A tryptophan on one strand of our target, an MRH domain-containing protein, sat at the heart of the site, where a 68-residue minibinder met it with both a strand and a helix. Every structure and effect that follows was computed, and none was verified by measurement.

Here was the target: MGIPAFRHIRNGEFYYSYNPCYPFSEESACINVAICQIYKDESASFILGYNSQVTWSISADGKVTLIYSTDDRQTIVNLVCSQELDQLIINGEYEHKHYNLTLSSKCACWNQC

And here was the starting binder: MKEIIMTNKDFPGLHLNIILNALQEVKEEIDFSEFEDDEEAAEYIEDLLKDKLSKKGGFPPKISVEVK

Co-folded model of the target and the binder:
């Protein structure tokens, strides 16, 4: 059972936790997940994606996007190559149960990890 | 250039970088003008990715590929 690589990144009334490489568990609902959404008061949590249910997209201009799915939620993670400190940006819930995140990391660069 | 979409099901956790490198290699190797349509390109890319990921990760992946 792992830990999130990014823990409790805040956007609005929620915290978000994410590990793009290994599953983690957090709170009672998020067991072996890739992405967990948690109310700030920890009254509830929701699975936003599993490491085993992901679609990878490389666009015409070379941008890489991951799309995570669960039974009722979808989360898009935009990968940004960066040599700076790893950062998870929560862009928000752009449609009901549809989320947009950005992962900025050297691991999003070709041959950098 | 066309968009390549790879869906991974029941694949044990591979490092993000292994998948990125395989996708970038395919992007650099593929000439979409050599295919009759997107479906033909997707079938070829799927086989190519399965081979690359198997070699990099040590397990044959369960993936499907679309081209748009």
């Amino acid at each position: 059972m792992g830990i999130p690589a990014f823990r409790h990144i805040r956007n609005g009334e929620f915290y978000y936790s994410y590990n793009p490489c290994y599953p983690f568990s957090e709170e009672s609902a998020c067991i072996n997940v890739a992405i967990c959404q948690i109310y700030k008061d920890e009254s509830a949590s929701f699975i936003l994606g599993y490491n085993s249910q992901v679609t990878w997209s490389i666009s015409a201009d070379g941008k890489v996007t991951l799309i995570y799915s669960t039974d009722d939620r979808q989360t898009i993670v935009n990968l940004v190559c960066s040599q700076e400190l790893d950062q998870l940006i929560i862009n928000g819930e752009y449609e009901h149960k549809h989320y947009n995140l950005t992962l900025s990391s050297k691991c999003a660069c070709w041959n950098q990890c | 250039m066309k968009e390549i979409i790879m869906t991974n099901k029941d694949f044990p956790g591979l490092h993000l970088n292994i998948i990125l490198n395989a996708l970038q290699e395919v992007k650099e190797e593929i000439d979409f003008s050599e295919f009759e349509d997107d479906e033909e390109a997707a079938e070829y890319i799927e086989d190519l990715l399965k081979d690359k990921l198997s070699k990099k990760g040590g397990f044959p992946p369960k993936i499907s590929v679309e081209v748009k």

The binder's first strand paired with the target's, with backbone hydrogen bonds from I4, M6 and N8 to target I58, W56 and V54. Its first helix covered that tryptophan, W56, and reached target W110. This design began as the current lead.

Following T7G, L20R and E28K in the binder, the complex showed essentially unchanged predicted binding. Glycine gave up the hydrogen bond to target T55, and lysine left target W110. Arginine lost target W56 and L79 but bonded to the backbone of target A108, perhaps offsetting the losses. The mutant was set aside.

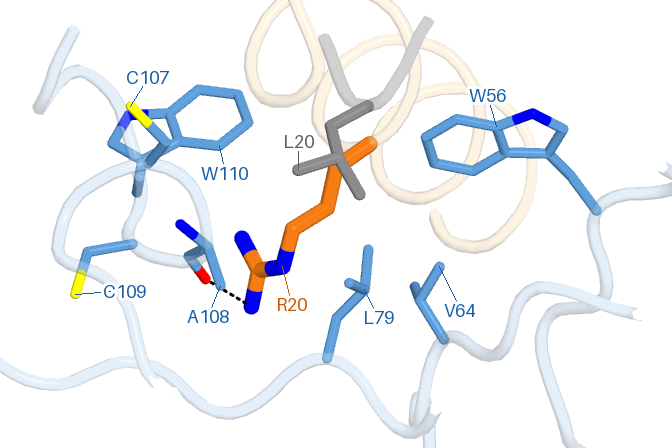
L20R, with the old side chain gray, the new one orange, and target residues including W56, V64 and A108 blue. Only one of the repeated predictions is pictured each time, with dashes for its possible hydrogen bonds; some don't hold up in repeat predictions, and the text doesn't count them.

Predicted affinity for I4T, D10S and I19L was severely compromised. Binder I4 had rested against target I58, I19 against target W56, and D10 had made a backbone bond to target S52. Polar threonine may have suited its oily neighbour poorly, but the mutant could not be placed reliably, and the cause stayed open.

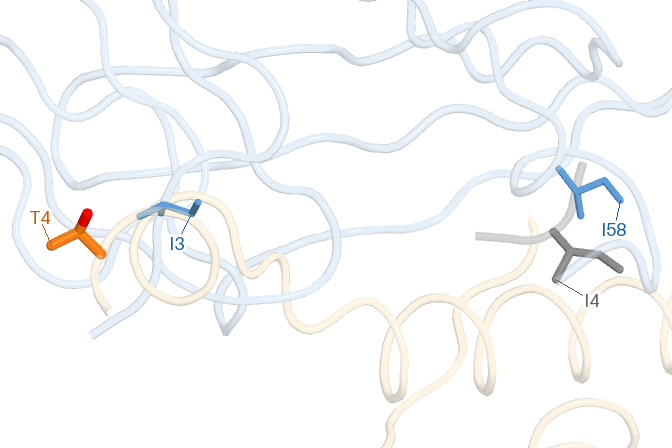
I4T overlaid on the earlier pose, beside target I3 and I58.

Introducing K9T and N17Q gave no real shift in predicted binding. Position 9 still only grazed target S52. The longer amide at 17 moved its hydrogen bond from the backbone of target C109 to that of C113, apparently an even trade. The starting design stayed.

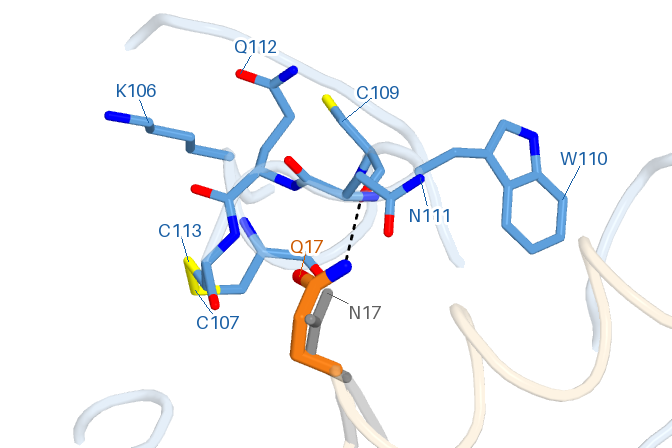
N17Q beside target C107, C109 and C113.

Following K2E, T7N and H15L, the modelled complex showed greatly impaired binding, with no dependable arrangement. Binder K2 had been peripheral, but T7 had hydrogen-bonded to target T55 and H15 to target Y22. The first mutant had lost both bonds harmlessly, so their loss alone was an unlikely explanation.

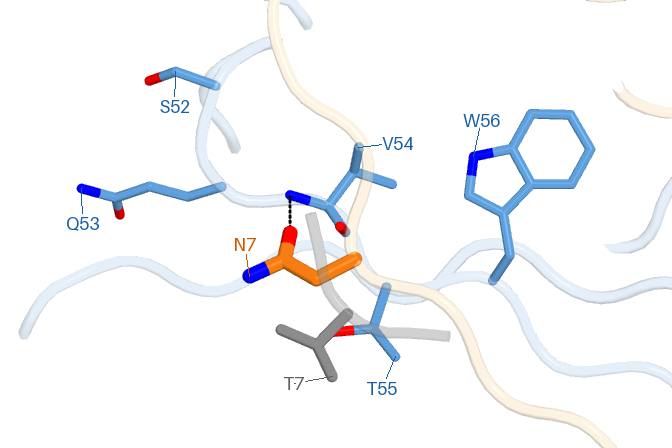
T7N near target V54, T55 and W56.

Expected affinity for Y44K was about unaltered, and the substitution was dropped. On the binder's second helix, neither tyrosine nor lysine made lasting contact with the target, which probably explained the indifference.

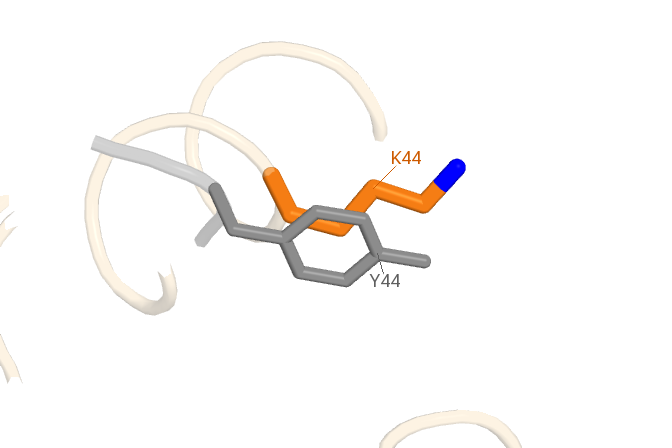
Y44K, with no target residue close enough to draw.

Introducing D10E and Q24I brought a large improvement in predicted binding. The loop glutamate only brushed target S52, without the earlier backbone bond. On the helix, isoleucine lay against target W110, as glutamine had. A hydrocarbon side chain plausibly suited that indole better than an amide, although neither substitution was tested alone. This mutant became the current lead.

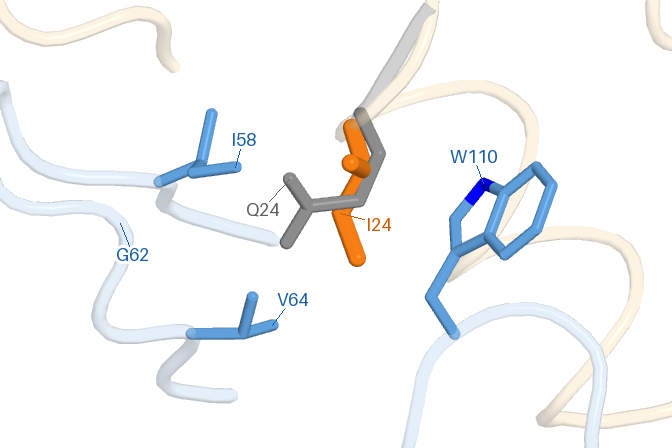
Q24I among target I58, G62, V64 and W110.

Following I4L, the complex showed impaired binding in the prediction. Leucine kept both the backbone bond and the side-chain contact with target I58, while binder K27 lost target G62 and binder L16 regained target L79. Those contacts explained little; isoleucine's beta branching may simply have favored the strand.

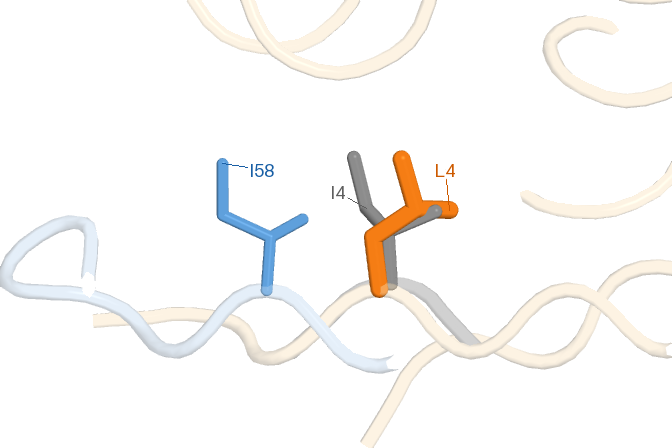
I4L next to target I58.

Computed affinity for I5Q, N21W and K27S was compromised. Glutamine settled against target T55 and S57. Tryptophan kept contact with target W110 but lost the bond to the target's N111 backbone. Short serine surrendered lysine's hold on target A60 and G62 and hardly reached I58. Either loss could have mattered.

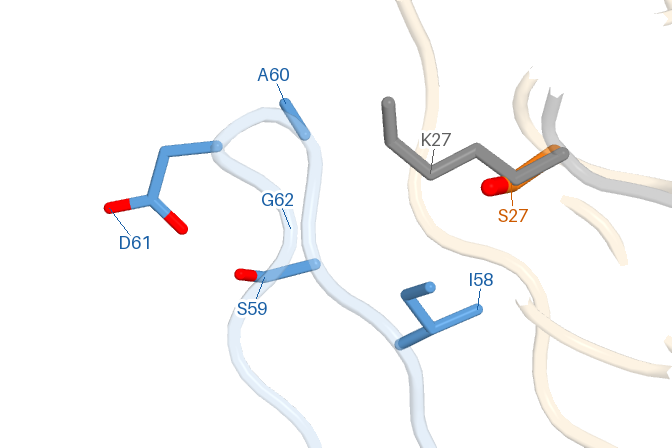
K27S opposite target I58, A60 and G62.

Introducing E3R and L23V produced a steep decline in predicted binding and no trustworthy placement. Binder E3 had hydrogen-bonded to target S57, and L23 had covered target W56 and I58. Reversing a charge, shortening a hydrophobic side chain, or both, might have been responsible.

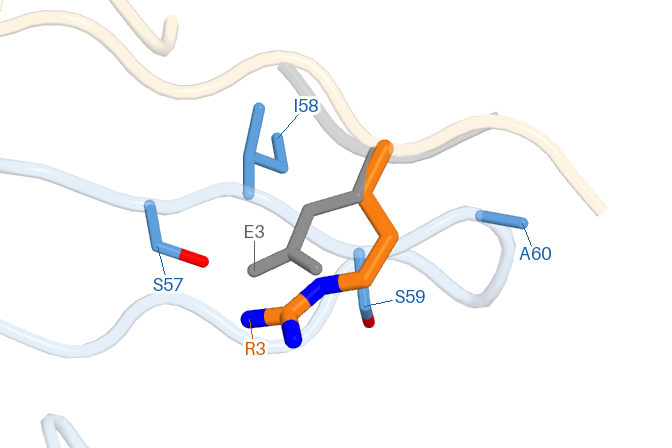
E3R superimposed on the earlier pose, near target S57 and S59.

Following I4M, L16V and N21I, predicted binding was badly impaired, and the geometry was uncertain. Binder I4 had met target I58, L16 had met target P20 and W56, and N21 had bonded to the backbone of target N111. Isoleucine had no amide to offer, and the new beta-branched residues may have strained the helix.

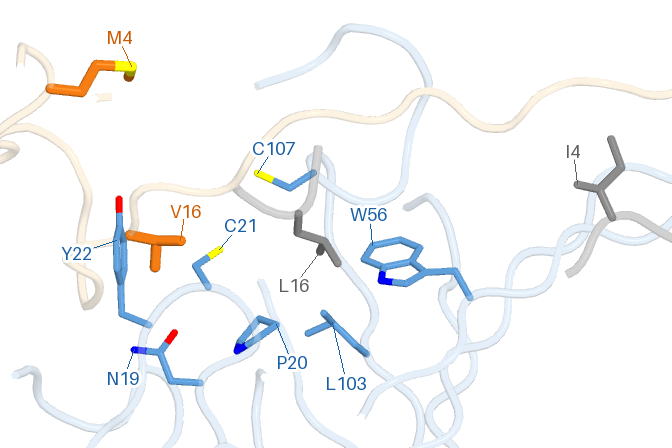
L16V and I4M laid onto the earlier pose, with target P20, Y22 and W56.

Modelled affinity for M1I, H15V and K27H was much the same. Position 1 loosened from target A60, and position 15 lacked a steady partner before and after. Histidine at 27 retained target I58 and bonded to the backbone of S59 and A60, seemingly covering lysine's job. The current lead stood.

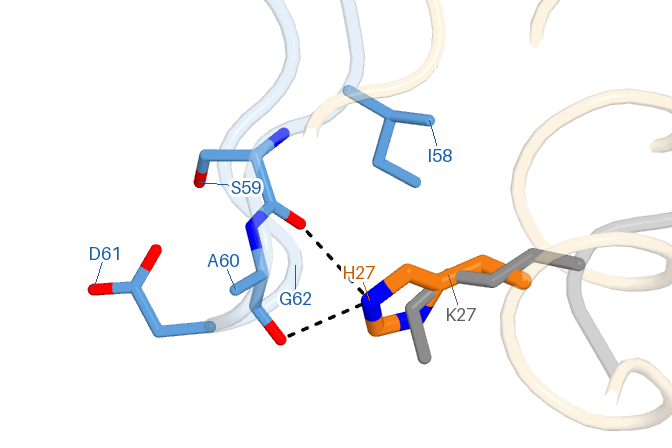
K27H alongside target I58, S59 and A60.

Introducing I4E alone caused a sharp decline in expected binding, leaving no credible bound structure. Isoleucine had supplied a hydrophobic partner for target I58. A carboxylate there would probably have been costly to strip of water, and less inclined to form a strand.

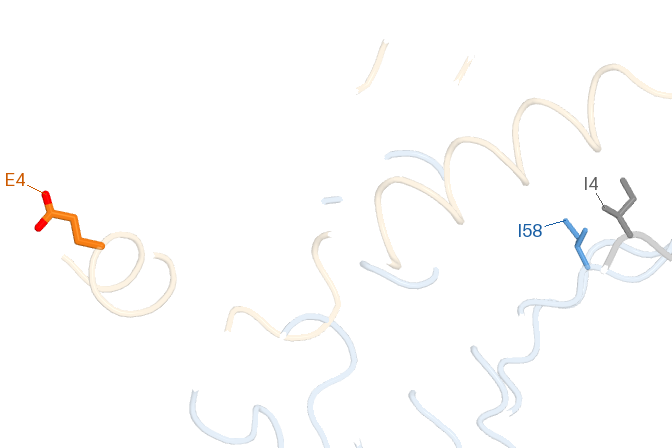
I4E mapped onto the earlier pose, beside target I58.

Following E3L, I4M and N17H, the complex showed heavily impaired predicted binding and could not be positioned with confidence. Leucine could not reproduce the side-chain bond to target S57, and histidine may have fitted poorly where asparagine had bonded to the backbone of target C107, C109 and C113. Methionine opposite target I58 was again a suspect.

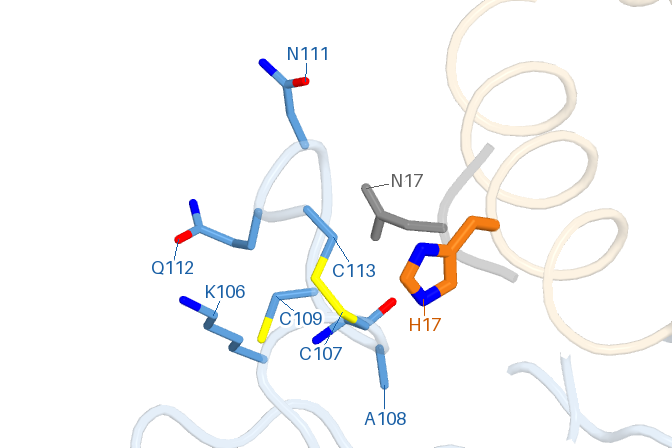
N17H overlaid on the earlier pose, among target C107, C109 and C113.

Predicted affinity for E3T, I5F and K27Y was greatly improved. Threonine lost the bond to target S57 but stayed against S59. Phenylalanine spread over target T55, S57 and I67, where isoleucine had only skimmed the strand. Tyrosine lay along target I58, S59 and A60, preserving the bond to the A60 backbone. Broad aromatic faces and a strand-favoring threonine could each have helped. All three entered the current lead.

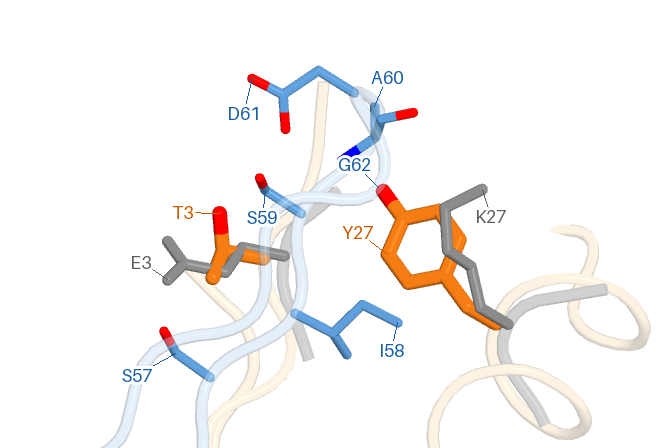
K27Y and E3T around target S57, I58, S59 and A60.

Introducing I4F and E10Y led to a major decline in computed binding, with no reliable fit. Binder I4 and E10 had made backbone bonds to target I58 and S52, respectively, in the current lead. Bulky rings might have disturbed either end of that pairing.

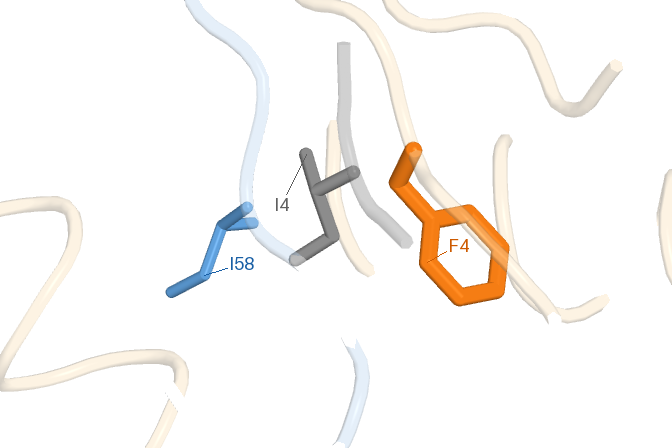
I4F beside target I58.

Following P12A, predicted binding was drastically impaired, and the binder's placement became doubtful. This loop proline had no persistent target contact, so contacts offered no explanation. Its rigid ring may have shaped the connection between strand and helix.

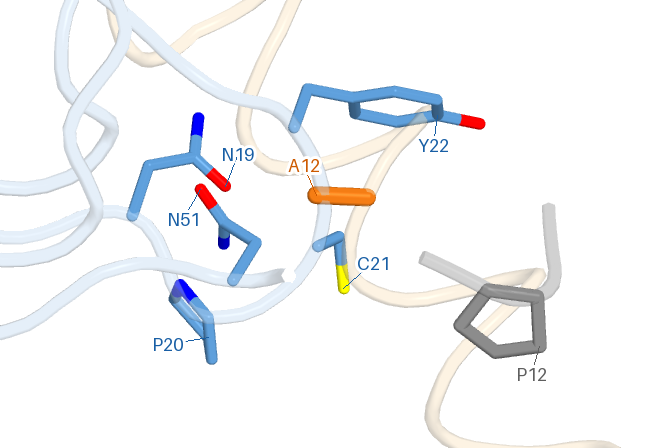
P12A set onto the earlier pose, near target P20, Y22 and N51.

Expected affinity for L20R, now on its own, was compromised. Arginine kept target V64 and A108 and bonded to the latter's backbone, but left C109. Meanwhile binder N17 lost its bonds to target C107 and C109, and binder N21 its bond to target N111. Since the first mutant had tolerated arginine, the cost seemed to depend on the surrounding sequence.

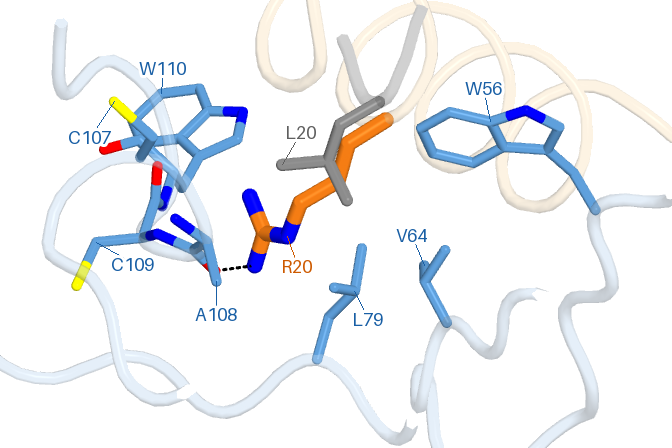
L20R amid target W56, V64, A108 and C109.

Introducing N8F yielded an improvement in predicted binding. The backbone bond to target V54 survived, and the ring added contact with target V54 and W56, probably covering hydrophobic surface that asparagine had left open. The substitution was kept.

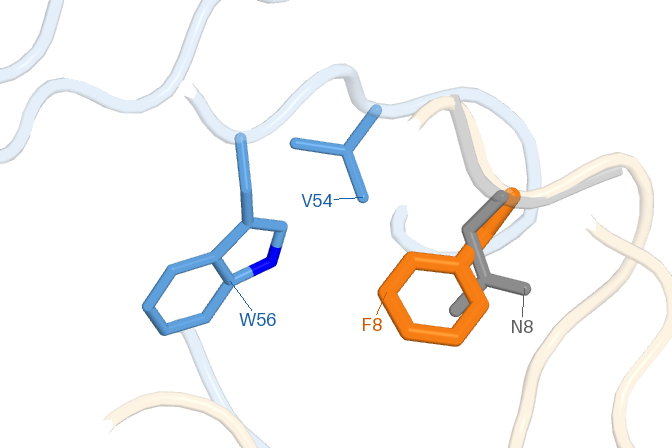
N8F with target V54 and W56.

That mutant was the best overall, predicted to bind far better than the start, and it carried E3T, I5F, N8F, D10E, Q24I and K27Y.

Its sequence was: MKTIFMTFKEFPGLHLNIILNALIEVYEEIDFSEFEDDEEAAEYIEDLLKDKLSKKGGFPPKISVEVK

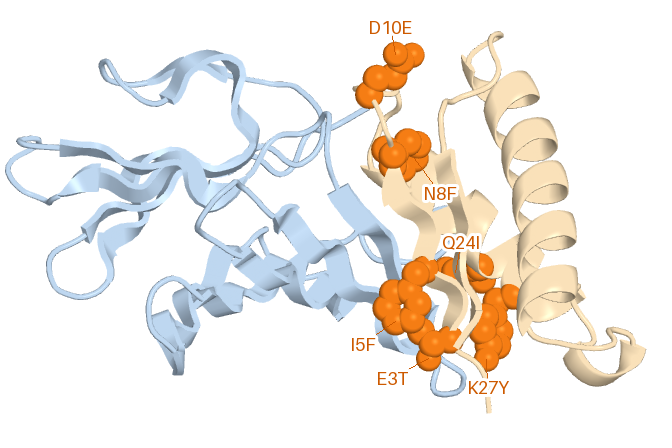
The whole final complex, with the target pale blue, the binder pale orange, and side chains changed from the start as orange spheres.

So what did this target want? The predictions favored a binder strand paired through positions 4, 6 and 8 with target I58, W56 and V54, with isoleucine at 4 and phenylalanine at 8. On the binder's helix, they favored hydrophobic side chains at 16, 19, 20 and 23 around target W56, and amides at 17 and 21 bonding to the backbone of the target's terminal loop. Binder I24 against target W110, F5 across the target strand and Y27 reaching target A60 were favored too, though only within groups of substitutions.

The predictions argued against replacing binder I4, since every mutant that did so fared worse, even with leucine. They also argued against losing binder P12 and, in the later lead, against arginine at 20. Smaller side chains at binder positions 16, 23 and 27 looked risky as well, but those were never tested alone.